The target is SlyA, a transcriptional regulator from Eubacteriales, though the sequence here may cover only one domain. Its binding site is mostly helical: a hydrophobic surface formed by helices from both ends of the chain, bordered by charged and polar residues.

Target sequence: MKNIKSILLLRDLVDSYEAACKPICRSIKLSKTAFDILVFLTDNPEYDTAKDISKYRAIEPNKVSFNVERLVEEGYLERHSVPGDRRKIRLVCTEKVQAIMEQEREISEKFYSTVLEGLSDEDISRFEQYIEIICHNIEQLRHT

The starting design is a three-helix minibinder of 63 residues: MKKFTNEERRKIFRQAMFLATALVKKLEKDGYKISEEQKGEIFFLSLMAEYTGMEEELKKILD

Predicted structure:
């Protein structure tokens, strides 16, 4: 058996995550892009403009604008102006988003436990610790 | 040394997946040809960045 299939990690990961989340999108009648926007804003509270979404998810600005309008209309987002900068509109998730993210949490917990199957909590913790030690040591080279 | 909760790990993996996807899209738009193997390498780079708090440096590619 060829090993090429094991190298398609990003595609398999993304396709599998999207498939797992599809029932959520269908149940609440939101597009995949609208759902991705809510996940983005929840994960990245410091990046709360349509421009941020477009940049950091590589989504076309008009597609972001369309889905943000739908999310505001449906009560998932509110637009808040910034005092002193009338051009900046912050997007704020409403309480309605909590139920969506709870469903995503249940799916992503199961999804990522499957990805990490065969590794103990100790194994994962050691791996994470090694990453930080190595990165810290490399950074210290900069200061000598 | 930071100890990560399962919730933090889940967020790290999700964010790494999305960052890698955005980076690939940006690079392809800029004219680079990215193989499926290279996409996986970009995911692991993004994962390491999210674990160490270095994701902001990778995000500069999106500028």
């Amino acid at each position: 058996m060829k090993n090429i299939k094991s190298i398609l990690l990003l595609r398999d990961l993304v396709d599998s995550y999207e498939a797992a989340c599809k029932p959520i999108c269908r149940s609440i009648k939101l597009s995949k892009t609208a759902f991705d926007i809510l996940v983005f804003l929840t994960d990245n509270p410091e990046y709360d403009t349509a421009k941020d979404i477009s940049k950091y998810r590589a989504i076309e600005p008009n597609k972001v604008s369309f889905n943000v309008e739908r999310l505001v209309e449906e009560g998932y987002l509110e637009r808040h102006s910034v005092p002193g900068d009338r051009r900046k509109i912050r997007l704020v998730c409403t309480e309605k988003v909590q139920a969506i993210m709870e469903q995503e949490r249940e799916i992503s917990e199961k999804f990522y436990s499957t990805v990490l199957e065969g590794l103990s909590d100790e194994d994962i913790s050691r791996f994470e610790q090694y990453i930080e030690i190595i990165c810290h040591n490399i950074e210290q080279l900069r200061h000598t | 040394m930071k100890k990560f909760t399962n919730e933090e790990r889940r967020k790290i993996f999700r964010q790494a997946m999305f960052l890698a996807t955005a980076l690939v899209k940006k690079l392809e738009k800029d004219g680079y040809k990215i193989s499926e193997e290279q996409k996986g390498e970009i995911f692991f780079l993004s994962l390491m960045a999210e674990y160490t708090g270095m994701e902001e440096e990778l995000k500069k590619i999106l500028d």

All structures and binding outcomes here are computed predictions, with nothing measured at the bench. Each candidate is made from the best design so far, which I call the baseline, and compared with it. Edited residues always belong to the binder.

The first candidate combines Lys11Arg and Gln15Asn in helix 1 with Lys59Ile in helix 3. Lys11 and Gln15 lie against target Asp43, hydrogen bonding to its backbone and to Asn44 respectively, while Lys59 rests on target Tyr56. Incorporating these edits is predicted to boost affinity, so this becomes the baseline. Arg11 still touches Asp43, Asn15 bonds to both target Asn44 and Arg57, and Ile59 covers target Lys55 and Tyr56. The added hydrogen bond and broader packing may both help, but this comparison cannot separate them.

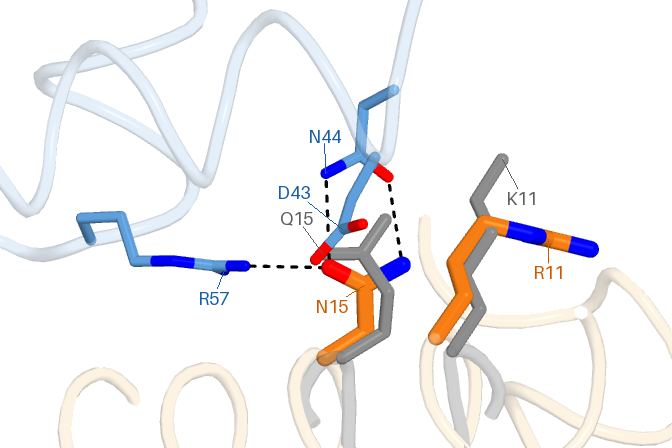
Gln15Asn and Lys11Arg near target Asp43, Asn44 and Arg57, with old side chains gray, new ones orange and target residues blue. Each close-up shows one of several predicted models, with close polar atoms joined by dashes; the description keeps to bonds found in a majority of the models.

Next come Arg11Gly, Phe44Gly and Glu56Gln. Arg11 touches target Asp43, Phe44 in helix 2 meets target Leu8, and Glu56 in helix 3 grazes target Tyr47, Lys55 and Tyr56. Here is the call: predicted binding is down. Gln56 settles against Tyr56, but Gly11 hardly reaches Asp43 and Gly44 has no lasting contact. The glycines probably cost both packing and helix stability.

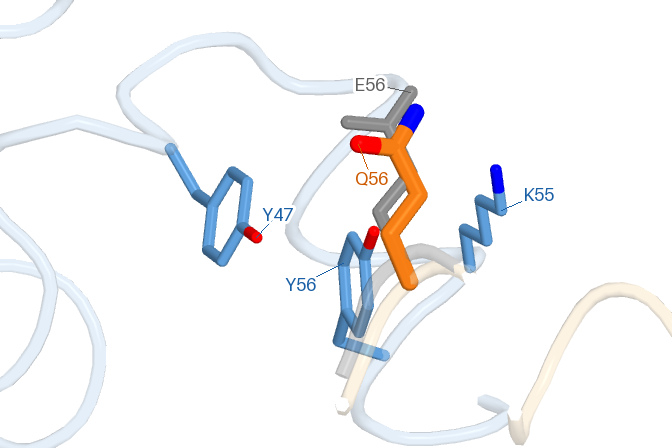
Glu56Gln beside target Tyr47, Lys55 and Tyr56.

Ala22Arg changes a helix 1 residue that sits against target Arg57 and Ala58. Introducing it sharply lowers predicted affinity, and the binder can no longer be placed reliably on the target. My inference is that a long, positive side chain is crowded here and repelled by Arg57.

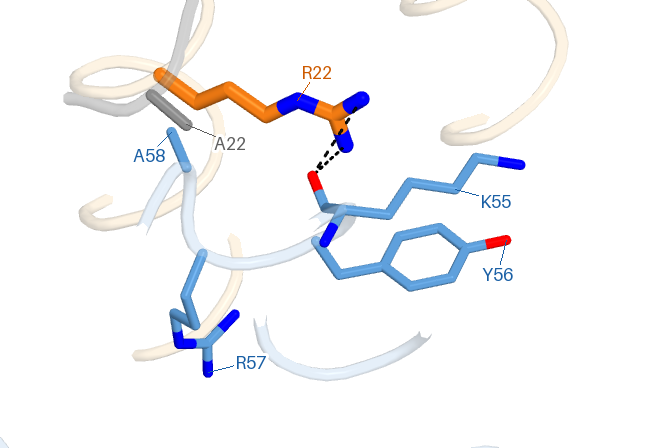
Ala22Arg with target Lys55, Tyr56, Arg57 and Ala58.

Arg11Phe, Phe13Gln and Phe18Leu all fall in helix 1. Arg11 contacts target Asp43, Phe13 meets target Phe111 and Val115, and Phe18 lies against target Tyr17 and Arg57. The predicted consequence is greatly weakened binding. There is no trustworthy complex to inspect. Removing two aromatic rings from the interface is a plausible cause, though no single edit can be blamed.

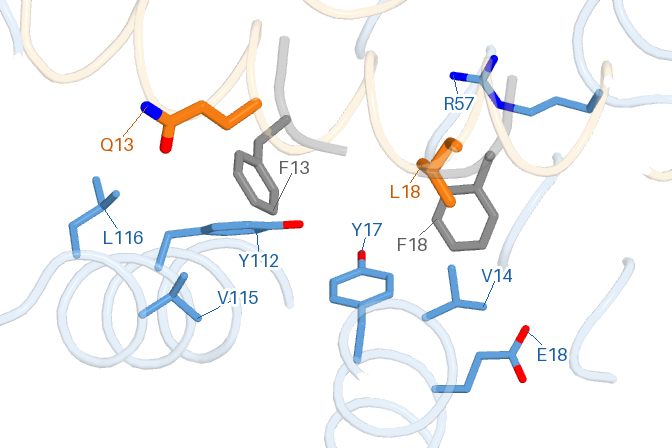
Phe18Leu and Phe13Gln near target Tyr17, Arg57, Tyr112 and Val115.

Tyr51Phe removes the hydroxyl from a helix 2 residue that hydrogen bonds to target Glu128 and leans on Glu128 and Ile131. With this edit, predicted affinity worsens. The ring keeps both packing partners but the hydrogen bond disappears, which suggests that the hydroxyl itself is useful.

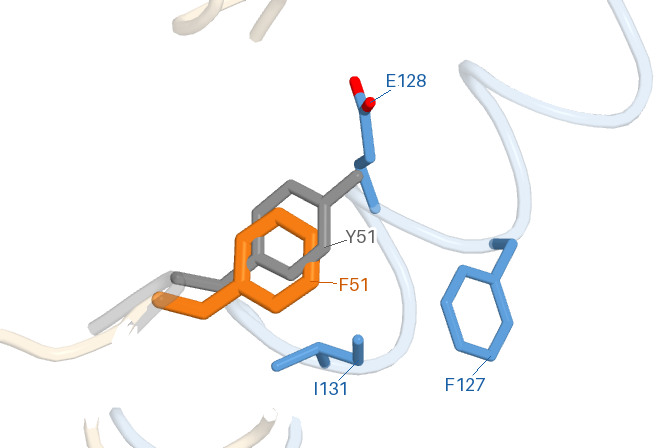
Tyr51Phe beside target Phe127, Glu128 and Ile131.

Arg11Lys restores the original residue where the binder's arginine touches target Asp43. Incorporating it is not expected to alter affinity much, so the baseline keeps Arg11. Lysine also lies against Asp43, and binder Met17 regains target Val14. Either long, positive side chain seems to serve, so the first candidate's gain probably comes from Asn15, Ile59 or both.

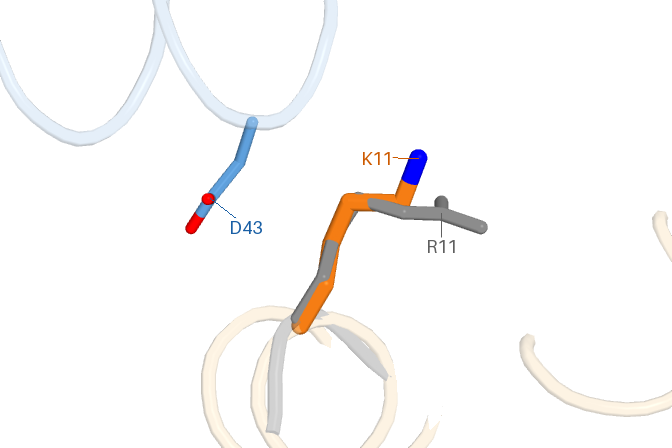
Arg11Lys next to target Asp43.

Arg14Trp replaces a helix 1 residue that forms salt bridges with target Asp43 and Glu104, hydrogen bonds to Ser108 and touches Tyr17. The call here: predicted binding is up, and Trp14 joins the baseline. The indole fits against target Leu13, Tyr17, Ser108 and Phe111 and bonds to the Ser108 backbone. Elsewhere, binder Arg9 gains a salt bridge to target Asp121. Burying a large ring among hydrophobic residues likely outweighs the lost salt bridges, whose charges must give up some water to pair.

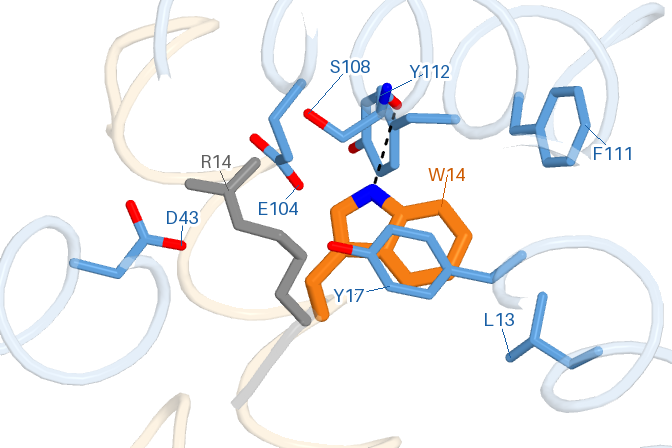
Arg14Trp among target Leu13, Tyr17, Asp43, Glu104, Ser108 and Phe111.

Another candidate carries Arg9Glu, Phe13Trp and Glu56Gln. Arg9 in helix 1 pairs with target Asp121 and Glu128 and bonds to Ser125. Phe13 now touches target Leu13, Tyr112 and Val115, and Glu56 pairs with target Lys55. Introducing the three edits lowers predicted affinity substantially. Trp13 trades Leu13 for target Leu116, and Gln56 bonds to target Tyr47 and Tyr56. Glu9 faces the like charge of Glu128, which also loses its bond to binder Tyr51. The charge reversal is my main suspect, although it is not isolated.

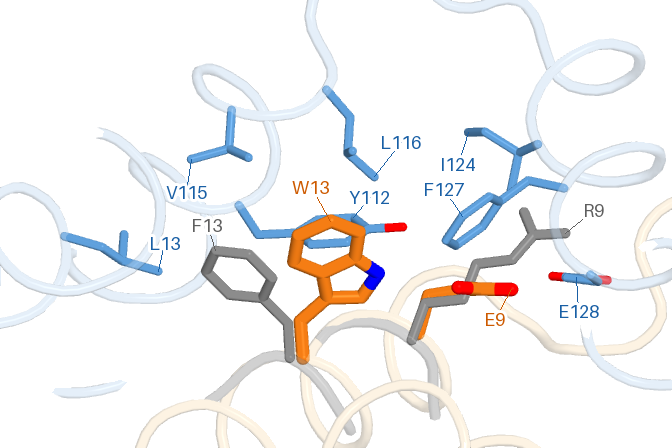
Arg9Glu and Phe13Trp near target Leu13, Tyr112, Val115, Leu116 and Glu128.

Phe18Asp puts an acid in place of the ring that lies against target Tyr17 and Arg57. The modelled consequence is much weaker binding. Asp18 forms a salt bridge with Arg57 but loses Tyr17, and binder Lys25 loses its bond to the backbone of target Ala58. Apparently a charge pair cannot replace the broad surface that the ring offers both neighbours.

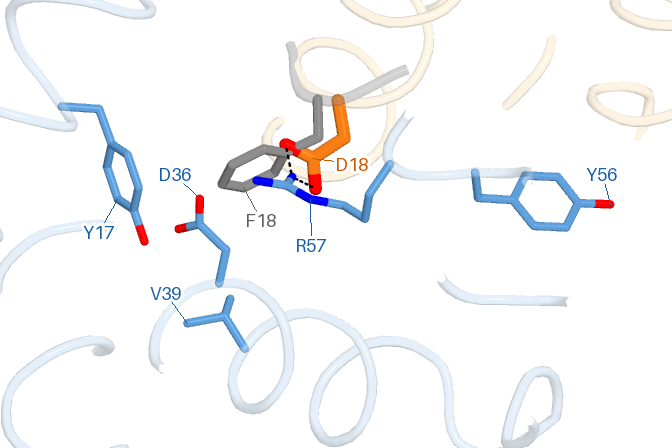
Phe18Asp with target Tyr17, Asp36, Val39 and Arg57.

Phe4Tyr adds a hydroxyl in the binder's opening loop, where the ring rests on target Glu128. Predicted affinity is maintained, and the baseline keeps Phe4. Tyr4 holds that contact and adds a hydrogen bond to target Glu132. Water may compete well for such a bond, leaving little net benefit.

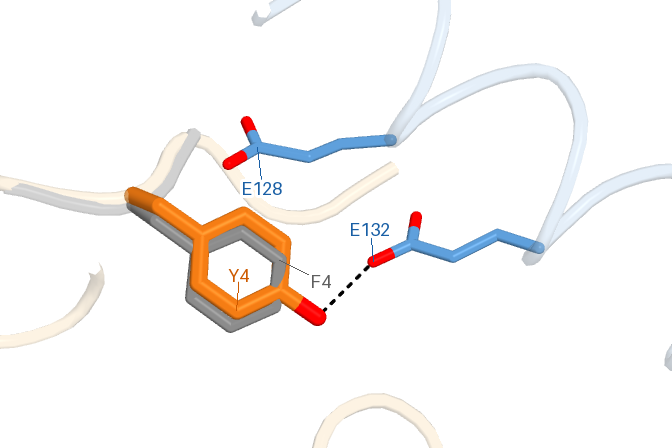
Phe4Tyr beside target Glu128 and Glu132.

Glu56Lys reverses the charge of the helix 3 residue paired with target Lys55. Incorporating it is predicted to leave affinity about the same, and it is not carried forward. Lys56 loses the salt bridge and only brushes target Tyr47 and Tyr56. That pairing probably contributes little, and a flexible lysine can turn away from a like charge.

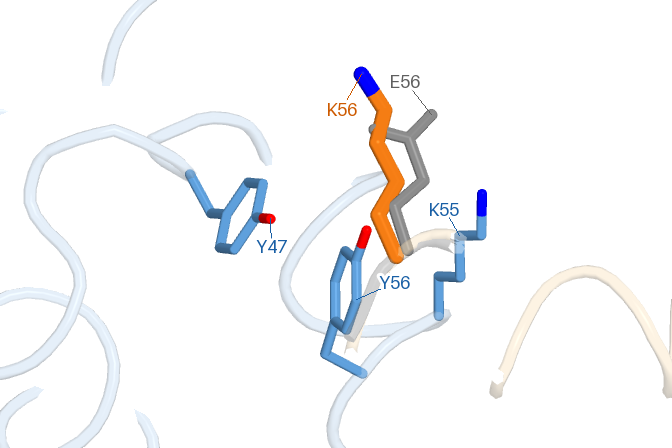
Glu56Lys near target Tyr47, Lys55 and Tyr56.

Glu36Asp and Glu37Arg in helix 2 come together with Ile59Val. Glu36 touches the target's Leu8 and Arg11, Glu37 its Ile7, and Ile59 its Lys55 and Tyr56. The call for this set: predicted binding is flat, and the baseline stands. Asp36 retains only Leu8, Arg37 makes no consistent contact, and Val59 keeps both partners. Other contacts shift in both directions, so either these positions are tolerant or the effects cancel.

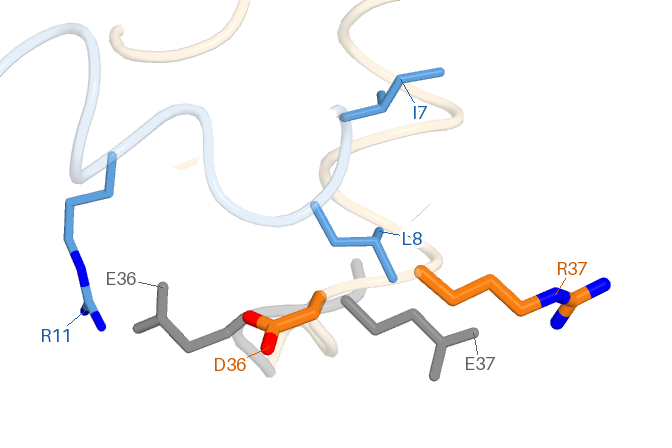
Glu36Asp and Glu37Arg beside target Ile7, Leu8 and Arg11.

Glu37Phe places a ring where the glutamate meets target Ile7. Introducing it keeps predicted affinity roughly level, so Glu37 stays. Phe37 also touches Ile7, and their backbones form a hydrogen bond. The extra bond brings no clear gain, and side chain identity seems to matter little here.

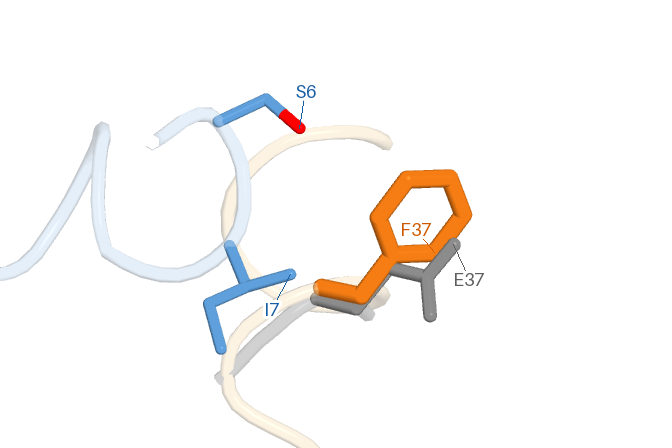
Glu37Phe with target Ser6 and Ile7.

Now take Glu7Leu, Arg11Gln and Glu55Gln. Glu7 in helix 1 pairs with target Arg105 but sits near the acids Asp43 and Glu109. Binder Arg11 touches Asp43, and Glu55 in helix 3 bonds to target Tyr47 close to Glu46. The expected consequence is weakened binding. Leu7 loses steady contact, Gln11 only skims Asp43, and Gln55 just reaches target Tyr56. Binder Arg9 also lets go of target Tyr112, Asp121 and Ser125. These losses seem to outweigh any relief from repulsion.

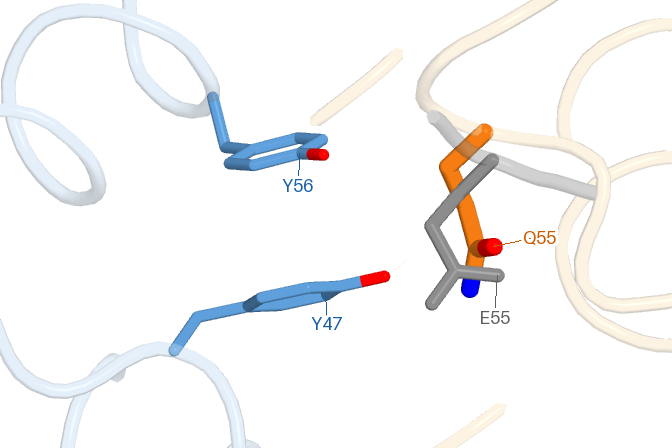
Glu55Gln near target Tyr47 and Tyr56.

Ala22Ser, Phe44Ile and Tyr51Gln change three separate patches. Ala22 sits against target Arg57 and Ala58, Phe44 now meets target Leu9, and Tyr51 bonds to target Glu128 while touching Ile131. With these edits, predicted affinity worsens greatly. Ser22 bonds to the Arg57 backbone, Gln51 bonds to the Glu128 backbone and target Glu132, and Ile44 loses Leu9. The new polar contacts may be poor compensation for two aromatic rings, though each edit's share is unknown.

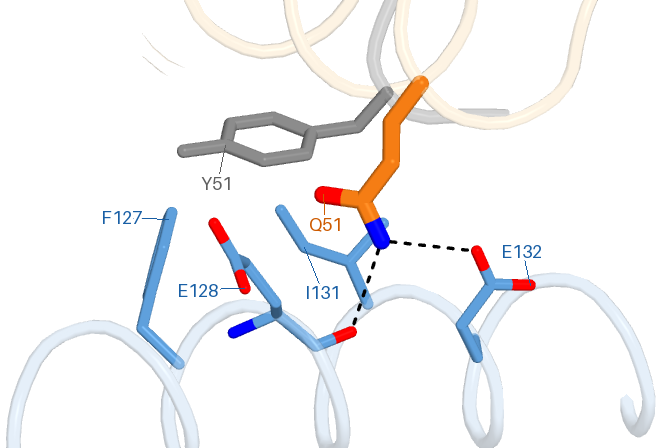
Tyr51Gln among target Phe127, Glu128, Ile131 and Glu132.

The next candidate combines Arg9Glu, Ala20Arg and Met48Ile. Arg9 pairs with target Asp121 and Glu128, Ala20 in helix 1 touches target Leu10, and Met48 in helix 2 lies on target Phe127 and Ile131. Incorporating these edits is predicted to reduce affinity severely. No dependable binding arrangement emerges, so contacts cannot settle the cause. An acid facing acids and a bulky charge beside Leu10 are both plausible problems.

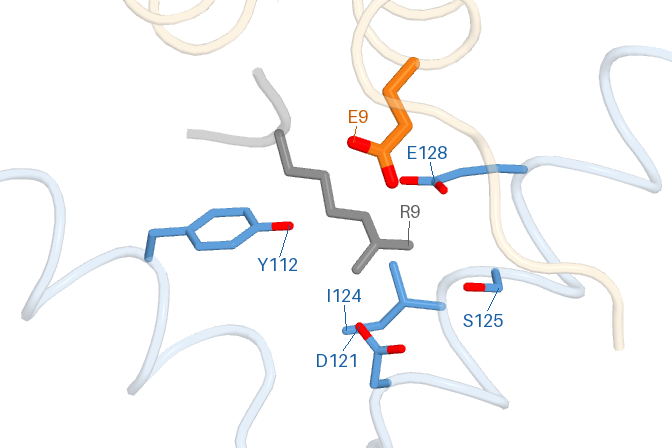
Arg9Glu, laid onto the baseline's pose, with target Tyr112, Asp121, Ile124, Ser125 and Glu128.

Arg10Tyr alters a helix 1 residue that pairs with target Asp43, bonds to Ser108 and lies along Glu109 and the like-charged Arg105. Here the call is that predicted binding is far down. Tyr10 touches target Glu109 and Tyr112 but makes neither the salt bridge nor the hydrogen bond. Unlike position 14, this position faces largely polar surroundings, which likely suit arginine's reach and charge.

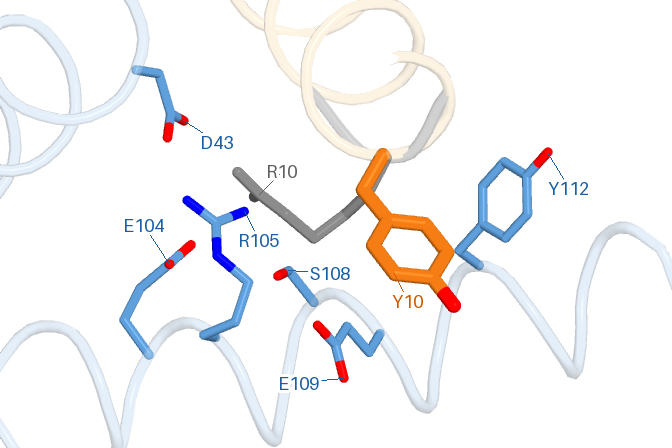
Arg10Tyr near target Asp43, Arg105, Ser108, Glu109 and Tyr112.

Glu56Asn puts a shorter, neutral side chain in place of the acid paired with target Lys55. Introducing it keeps modelled affinity about where it is, and the baseline is unchanged. Asn56 hydrogen bonds to target Lys55 and Tyr56. Together with Glu56Lys, this suggests that charge at position 56 is unimportant.

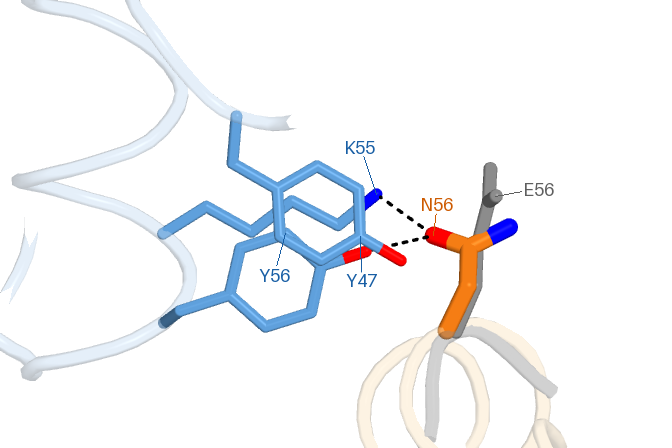
Glu56Asn beside target Tyr47, Lys55 and Tyr56.

The best design overall carries Lys11Arg, Arg14Trp, Gln15Asn and Lys59Ile. It is predicted to bind far better than the start, with a confidently modelled interface.

Final sequence: MKKFTNEERRRIFWNAMFLATALVKKLEKDGYKISEEQKGEIFFLSLMAEYTGMEEELIKILD

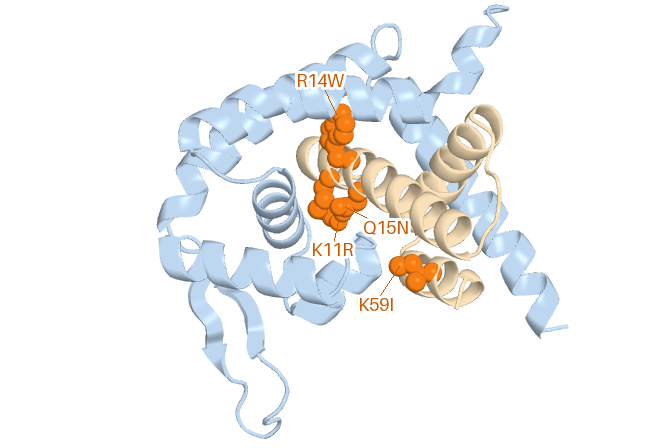
The whole final complex, with the target pale blue, the binder pale orange and side chains that differ from the start as orange spheres.

For this target, the predictions favor an aromatic centre on binder helix 1: tryptophan at 14 against target Leu13, Tyr17 and Phe111, and phenylalanine at 18 against target Tyr17 and Arg57. Around it, they favor binder Arg10 reaching target Asp43 and Ser108, and Tyr51 offering its hydroxyl to target Glu128. Combined edits give less direct support for keeping binder Arg9, Phe13 and Phe44, along with Asn15 and a branched hydrophobic residue at 59. Position 11 takes arginine or lysine, while 4, 37 and 56 tolerate the single edits tried.

The predictions argue against a bulky positive residue at 22, an acid at 18 and tyrosine at 10. Less certainly, they disfavor an acid at 9, arginine at 20 and glycines in the contacting helices. An extra hydrogen bond or salt bridge alone is a poor guide to predicted affinity here, especially when it comes at the cost of aromatic packing.